# Side-chain swaps in a nanobody directed at a calponin-homology domain

The target is a calponin-homology (CH) domain-containing protein from Panagrolaimus sp. PS1159.

Target sequence: MEHEVINWIETITRKFAPKENAIGEWLKDGTILCQILDTVYPGSLKAKINTKKSQFSAAENITNFLESAKNVGIDESNLFELSDLLDEKDIGKIIKTLAYLKENVKIIIPIQFI

Starting nanobody, numbered sequentially along the chain: QVQLQESGGGLVQPGGSLRLSCAASGFTISNYALRWYRQAPGEEREFVAFINSDGSFTNYADSVKGRFTISRDNGKNTLYLQMNSLKPEDTAVYFCVAQRLGTPPSWGQGTQVTVSS

Backbone model:
């Protein structure tokens, strides 16, 4: 599950997981999460992606992802909570959310691979 | 049979207005996010506007913000695009798109909008 989720994210975003890091650290600033939605569900993001390196920026991006996911019809029961990622309380929930998204979102515009 | 049908396109002078409609048949739009896209000759399809299933959230491409308004009437099973202050660069075929989780997106056939003096 985690490996398939990582491969999917790398394919659609062209960003690559650090080999020694957990998926939580890779996604913690929320920028990749927001890019996933922007790519697979154009127009769904409620706010612009914040590229600053701070905990406030990370919290804003993760919140943007969670709020915007509801715009694509993802029920709250299939979403992780802010603290699951930002505070690393349950990275398993992040993986489950992304696996759900991978299985259920059909991309409107084909994405070019490498 | 799922079908989207655009209407309301035409020829209009710069500064003019048009209202596009997209009527759905074979399904109800109430569970679908809806979009407008456009395609100018020789170019790729471009995102124009987004509206979520209950209409509580809308979003627009920067090039149309403040001029175009997306709306939906779930009771009439119809999506709209009000286009004001039209410019020659708005000339394109306009498509509506319906998307629901777990299903491929449905596209309309397109309606031509031409903005010319």
């Amino acid at each position: 599950m985690e490996h398939e989720v990582i491969n999917w994210i790398e394919t659609i975003t062209r960003k690559f997981a650090p080999k020694e890091n957990a998926i939580g650290e890779w996604l913690k600033d929320g920028t990749i999460l927001c890019q996933i939605l922007d790519t697979v569900y154009p127009g769904s993001l409620k706010a612009k992606i914040n590229t600053k390196k701070s905990q406030f920026s990370a919290a804003e991006n993760i919140t943007n992802f969670l709020e915007s996911a509801k715009n694509v019809g993802i029920d709250e029961s299939n979403l992780f909570e802010l603290s699951d990622l930002l505070d690393e309380k349950d990275i398993g929930k992040i993986i489950k959310t992304l696996a759900y998204l991978k299985e259920n979102v059909k991309i409107i515009i084909p994405i070019q691979f490498i | 049979q799922v079908q989207l049908q655009e209407s309301g396109g035409g020829l209009v002078q710069p500064g003019g207005s048009l209202r596009l409609s997209c009527a759905a048949s074979g399904f109800t739009i109430s569970n679908y996010a809806l979009r407008w896209y456009r395609q100018a000759p020789g170019e790729e399809r471009e995102f124009v506007a987004f509206i979520n299933s209950d209409g509580s959230f809308t979003n627009y491409a920067d090039s149309v913000k403040g001029r175009f308004t997306i709306s939906r009437d779930n009771g009439k099973n119809t999506l709209y695009l009000q286009m004001n202050s039209l410019k020659p660069e708005d000339t394109a075929v306009y498509f509506c798109v319906a998307q629901r989780l777990g299903t491929p997106p449905s596209w309309g056939q397109g309606t031509q909008v031409t903005v010319s003096s």

All structures and effects on binding described here are computed predictions, not measurements.

1. Relative to the starting design, which is the first baseline, swapping Phe57 to Asn, Leu101 to Ile and Thr103 to Ser is predicted to strongly disfavor complex formation. In the baseline, Phe57 in CDR2 rests against target Ser44, Lys46 and Asn71, while in CDR3 Leu101 meets target Ile74 and Asn104 and Thr103 grazes target Lys106. The variant cannot be placed reliably on the target. Losing the aromatic ring may matter, but no swap can be blamed individually.

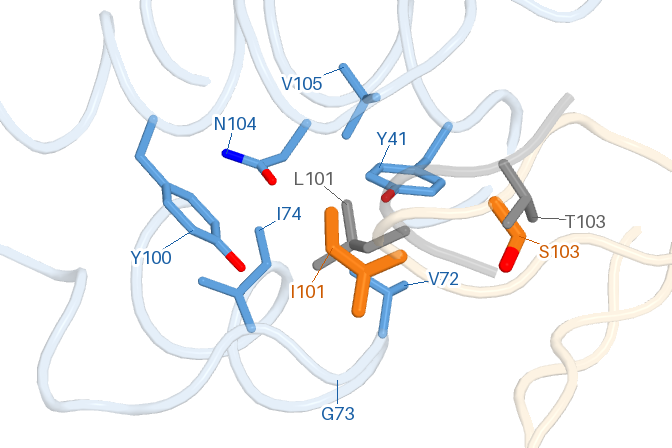
Leu101 to Ile and Thr103 to Ser, with old side chains gray, new ones orange and target residues, including Ile74 and Asn104, blue. Each close-up shows one of several predicted models, with close polar atoms joined by dashes; the description keeps to bonds found in a majority of the models.

2. Carrying Ala33 to Asn, Ser53 to Lys and Thr103 to Leu, the binder is predicted to bind better than the baseline. Ala33 in CDR1 has no lasting contact, whereas Asn33 lies against target Tyr41 and hydrogen-bonds to it and to the backbone of target Val72. Binder Phe50 also gains contact with that valine. Position 53 still has no steady partner, and position 103 still only brushes target Lys106. Asn33 is thus the plausible contributor, although it is not tested alone. This variant becomes the baseline.

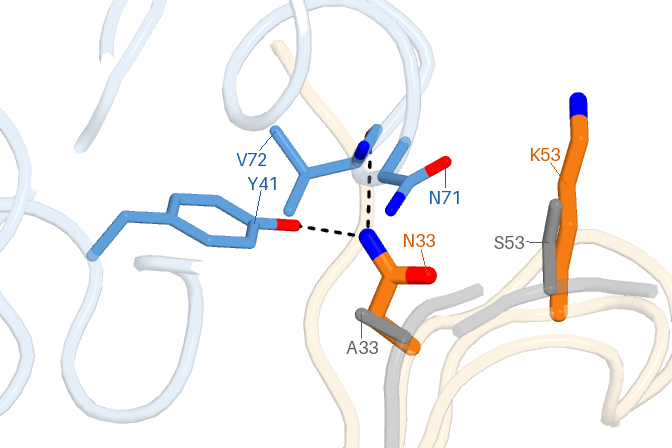
Ala33 to Asn and Ser53 to Lys, with target Tyr41, Asn71 and Val72.

3. With Asn33 swapped to Glu, affinity is expected to fall sharply. No dependable binding arrangement emerges. Glutamate is longer, negatively charged and unable to donate a side-chain hydrogen bond, so it probably fits poorly where asparagine meets target Tyr41 and the Val72 backbone.

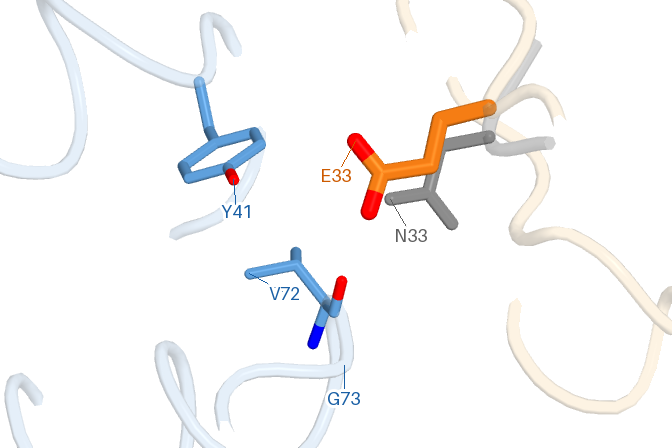
Asn33 to Glu, with target Tyr41, Val72 and Gly73.

4. Swapping Gly102 to Pro pushes predicted binding downward. Gly102 forms a backbone-to-backbone hydrogen bond with target Asn104, which proline merely skims. Proline lacks an amide hydrogen and restricts the loop's shape, either of which could explain the lost bond. Binder Leu101 also shifts, leaving target Gly73 and reaching Tyr41 and Val105.

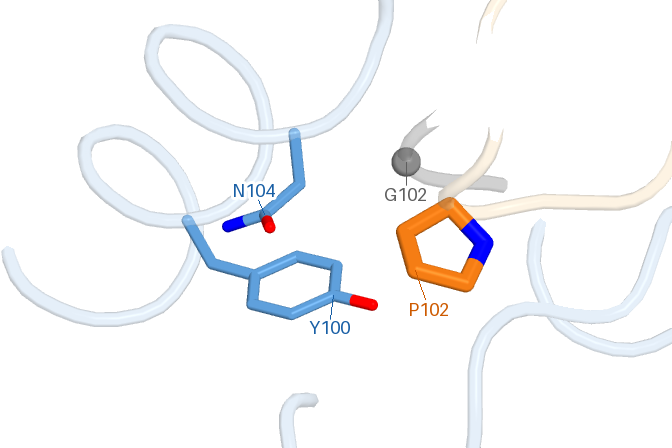
Gly102 to Pro, with target Tyr100 and Asn104.

5. For Asn33 to Ala, Lys53 to Ser and Pro105 to Glu together, predicted affinity is essentially unaltered. The hydrogen bonds of binder position 33 disappear, and Glu105 gives up proline's contact with target Ile108, which binder Arg35 and Tyr37 also leave. Meanwhile, binder Phe50 trades target Tyr41 for Ser44 and Asn71, and binder Leu101 reaches target Tyr100. These gains may offset the losses, but the contacts do not clearly explain the tie. The baseline is retained.

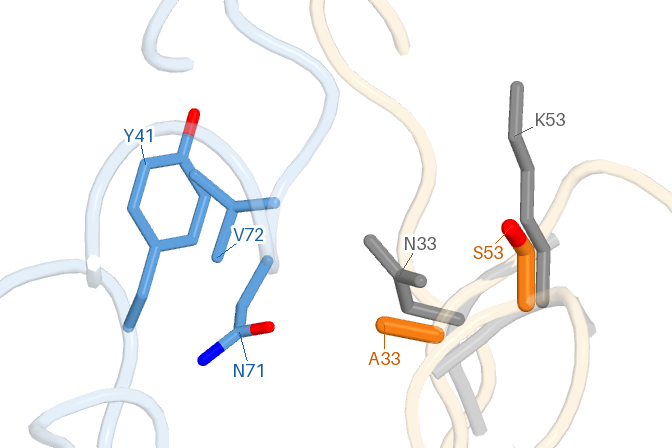
Asn33 to Ala and Lys53 to Ser, with target Tyr41, Asn71 and Val72.

6. Modelled engagement of the target by the Gly102 to Leu variant wanes markedly. Leucine leans on target Asn104, but the backbone hydrogen bond is gone. Together with the proline result, this suggests that glycine's small size and flexibility let the main chain approach the target, and that side-chain packing is a poor substitute.

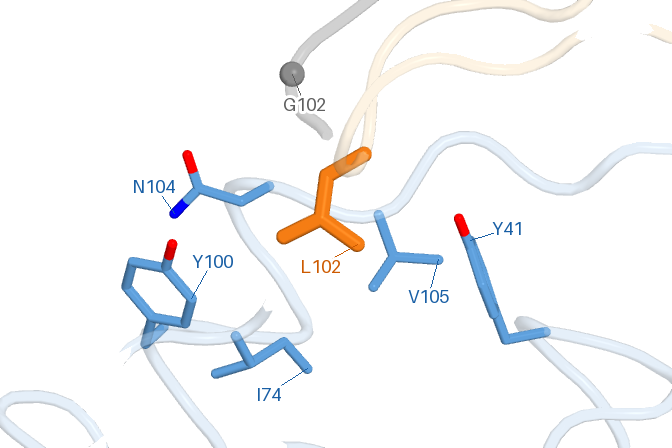
Gly102 to Leu, with target Tyr100, Asn104 and Val105.

7. Relative to the baseline, swapping Asn33 to Phe, Leu101 to Arg and Leu103 to Tyr is predicted to heavily disfavor complex formation. The variant's position on the target is uncertain. Phenylalanine cannot reproduce the hydrogen bonds of Asn33, and arginine would bring charge to a nonpolar contact with target Gly73 and Ile74. Either could be costly, and a role for Tyr103 cannot be excluded.

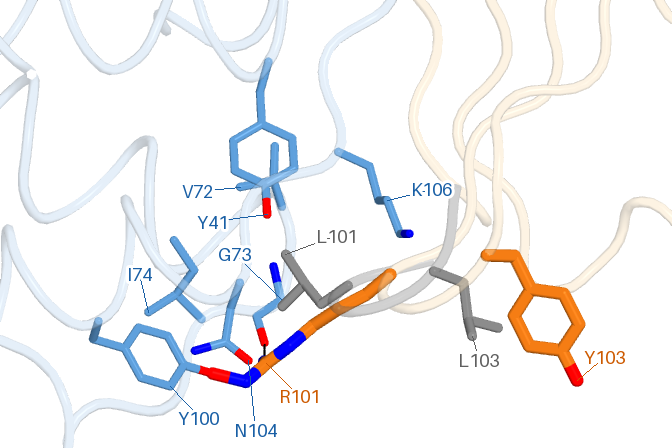
Leu101 to Arg and Leu103 to Tyr, with target Gly73, Ile74 and Lys106.

8. Carrying Asn59 to Gln, the binder is predicted to bind far worse than the baseline. Asn59 in CDR2 hydrogen-bonds to the backbone of target Gly43 and Leu45, whereas the variant yields no trustworthy complex. Glutamine keeps the amide but adds a methylene group, so this target loop appears to demand a precise reach.

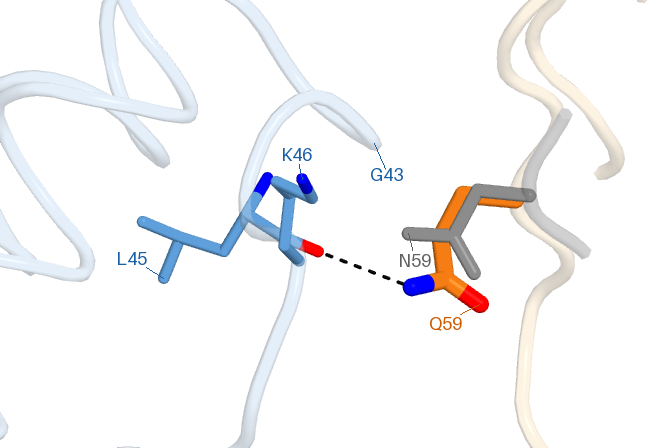
Asn59 to Gln, with target Gly43, Leu45 and Lys46.

9. With Asn52 to Tyr, Phe57 to Ile and Leu101 to His, affinity is expected to drop steeply. The swaps remove an amide bonded to the backbone of target Asn71, a ring lying across target Ser44, Lys46 and Asn71, and an aliphatic group beside target Gly73 and Ile74. The variant has no well-defined placement, and their separate effects cannot be distinguished.

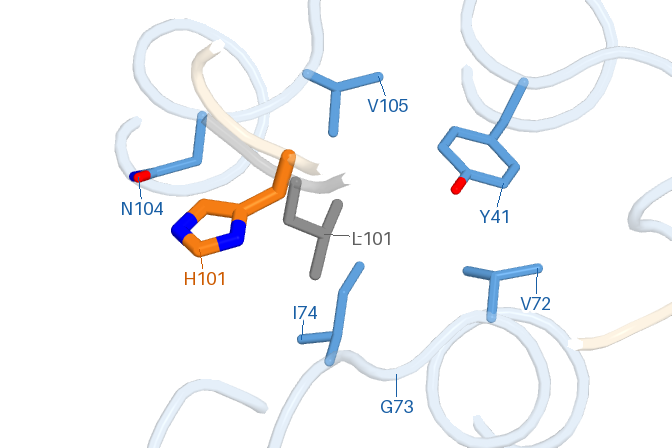
Leu101 to His, with the variant laid onto the baseline's pose, beside target Val72, Gly73 and Ile74.

10. Swapping Arg35 to Gln pushes predicted binding upward. Arg35 presses against target Tyr41 and Ile108 and hydrogen-bonds to the Pro42 backbone. Gln35 touches these residues only lightly, while binder Tyr37 gains contact with target Pro42. The contacts alone do not explain the gain, though a smaller, neutral side chain may relieve crowding or the cost of burying a charge. Gln35 joins the baseline.

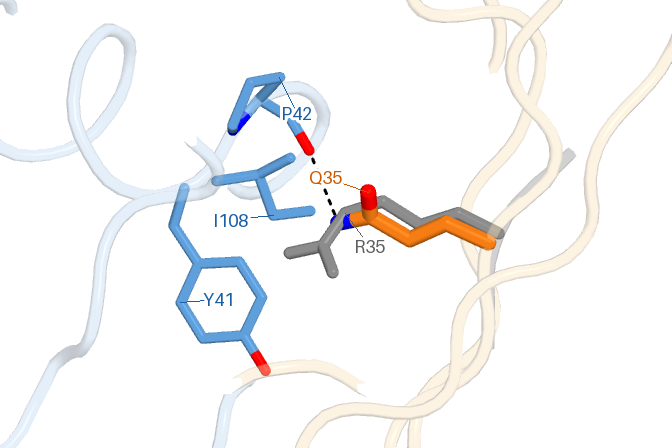
Arg35 to Gln, with target Tyr41, Pro42 and Ile108.

11. For Asn59 to Ser, Leu101 to Phe and Pro105 to Asp together, predicted affinity is severely compromised. Ser59 keeps the hydrogen bond to target Gly43 but misses Leu45, and Asp105 abandons target Ile108 for a glancing contact with Lys106. Phe101 spreads over target Tyr41, Gly73, Ile74, Tyr100 and Asn104, yet binder Asn33 loses its hold on target Tyr41 and Val72. Broader packing apparently fails to repay these losses.

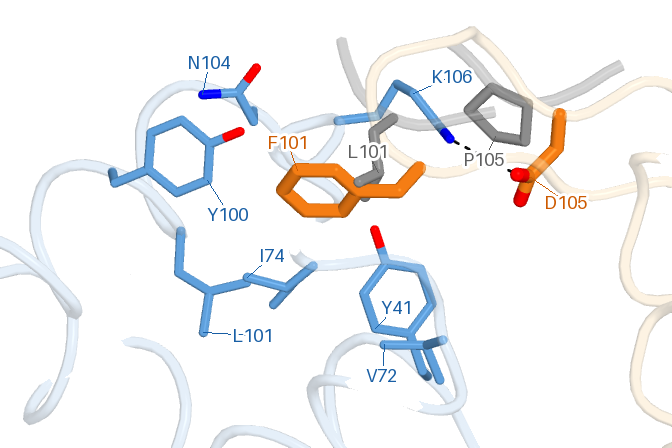
Leu101 to Phe and Pro105 to Asp in the binder, with target Tyr41, Ile74, Tyr100 and Lys106.

12. Modelled engagement of the target by the Pro105 to Glu variant weakens greatly. A compact nonpolar ring against target Ile108 gives way to a charged chain, and no reliable complex results. The same swap appears in variant 5 without a net loss, alongside different residues at binder positions 33, 35 and 53, so its cost seems to depend on the surrounding sequence.

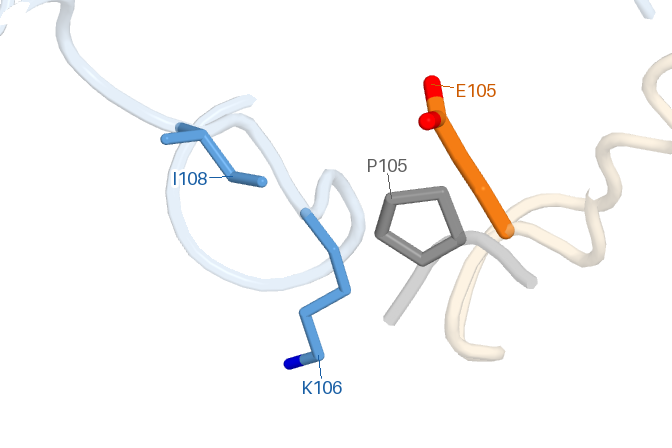
Pro105 to Glu, with target Lys106 and Ile108.

13. Relative to the baseline, Pro105 to Arg is predicted to strongly disfavor complex formation. Arginine leaves target Ile108, lies against Pro42 and hydrogen-bonds to the backbone of Thr39 and Val40, and binder Gln99 also bonds to that valine's backbone. However, binder Asn33 loses target Tyr41 and binder Tyr37 loses target Ile108. The new hydrogen bonds seem to come at the expense of a better overall fit.

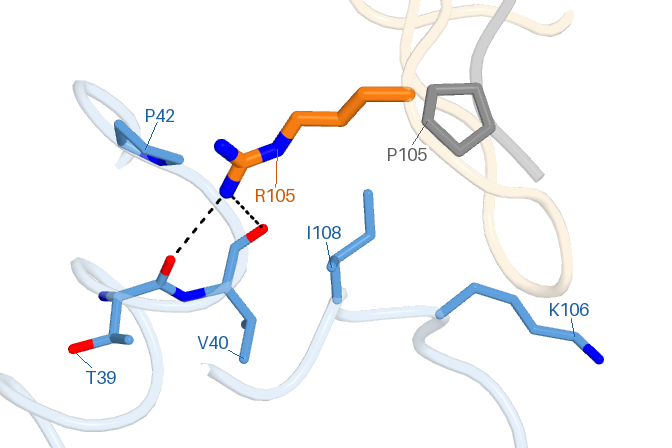
Pro105 to Arg, with target Thr39, Val40, Pro42 and Ile108.

14. Carrying Asn52 to Tyr, the binder is predicted to bind much more weakly than the baseline. Asn52 hydrogen-bonds to the backbone of target Asn71, whereas tyrosine rests on that residue and bonds to the backbone of target Lys70. Binder Phe50 and Leu101 gain contacts, but Asn33 is parted from target Tyr41 and Val72. The bulky ring may shift the binder enough to disturb neighbouring CDR1.

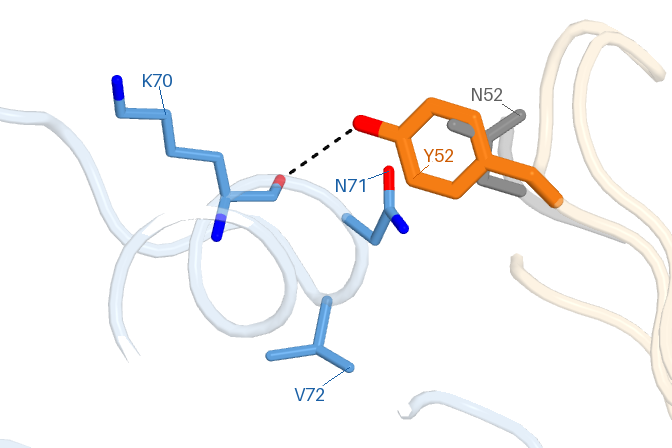
Asn52 to Tyr, with target Lys70, Asn71 and Val72.

15. With Leu101 swapped to Ile, affinity is expected to increase. Isoleucine keeps target Gly73 and Ile74 and adds Val72 and Tyr100, suggesting that branching nearer the backbone suits this largely nonpolar patch. Binder Asn52 now bonds to the side chain of target Asn71 instead of its backbone, and binder Phe57 leaves target Ser44. The loss in variant 1 therefore probably reflects the accompanying swaps or the earlier sequence. Ile101 joins the baseline.

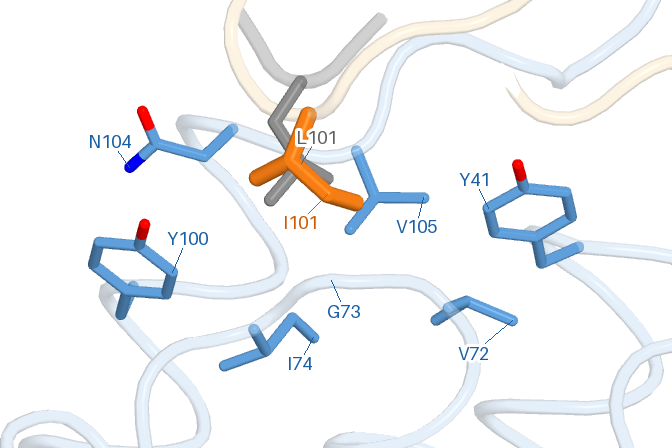
Leu101 to Ile, with target Val72, Gly73, Ile74 and Tyr100.

16. Swapping Pro105 to Leu pushes predicted binding downward. In this baseline, proline sits against target Lys106 and Ile107, while leucine meets Lys106 and Ile108. Binder Gln99 gains a hydrogen bond to the target Lys106 backbone, but binder Ile101 loses target Val72. Nonpolar character alone seems insufficient, and proline's rigidity may help to shape CDR3.

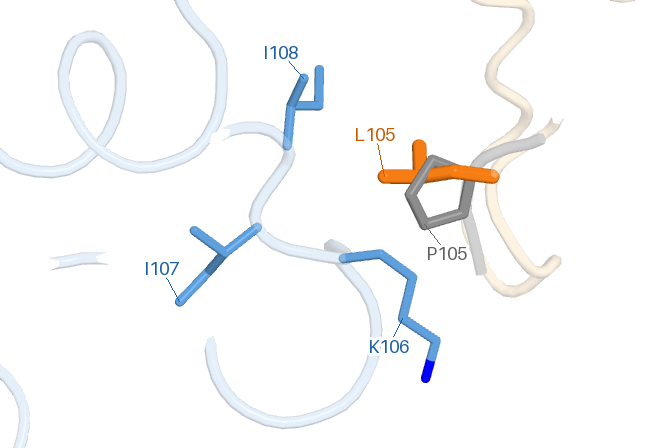
Pro105 to Leu, with target Lys106, Ile107 and Ile108.

The best design is variant 15, which carries Ala33 to Asn, Arg35 to Gln, Ser53 to Lys, Leu101 to Ile and Thr103 to Leu. It is predicted to bind far better than the starting design, with a confidently modelled interface.

Final sequence: QVQLQESGGGLVQPGGSLRLSCAASGFTISNYNLQWYRQAPGEEREFVAFINKDGSFTNYADSVKGRFTISRDNGKNTLYLQMNSLKPEDTAVYFCVAQRIGLPPSWGQGTQVTVSS

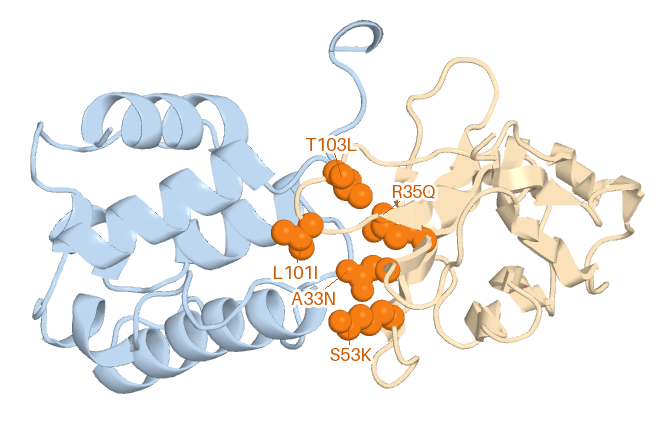
The whole final complex, with the target pale blue, the binder pale orange and side chains that differ from the start as orange spheres.

The predictions favor a binder that presents short, neutral amides to the target around Tyr41 to Leu45 and Asn71 to Val72. Binder Asn33 bonds to target Tyr41 and Val72, Asn52 to target Asn71, and Asn59 to target Gly43 and Leu45. Gln35, preferred over arginine, reaches the target Pro42 backbone in the final model. The binder's aromatic Tyr37, Phe47, Phe50 and Phe57 pack around these bonds, while Gln99 and Trp107 meet target Ile107 and Ile109, although none of these is varied alone. In CDR3, the predictions favor isoleucine at 101 for the nonpolar patch, glycine at 102 for the backbone bond to target Asn104, and proline at 105. Positions 53 and 103 make little contact.

The changes to avoid are glutamate at 33, a bulky ring at 52, a longer amide at 59, and replacement of Gly102 or, in the later baselines, Pro105. Added contacts do not improve predicted binding in any variant where they coincide with the loss of the hydrogen bonds made by Asn33 or Gly102.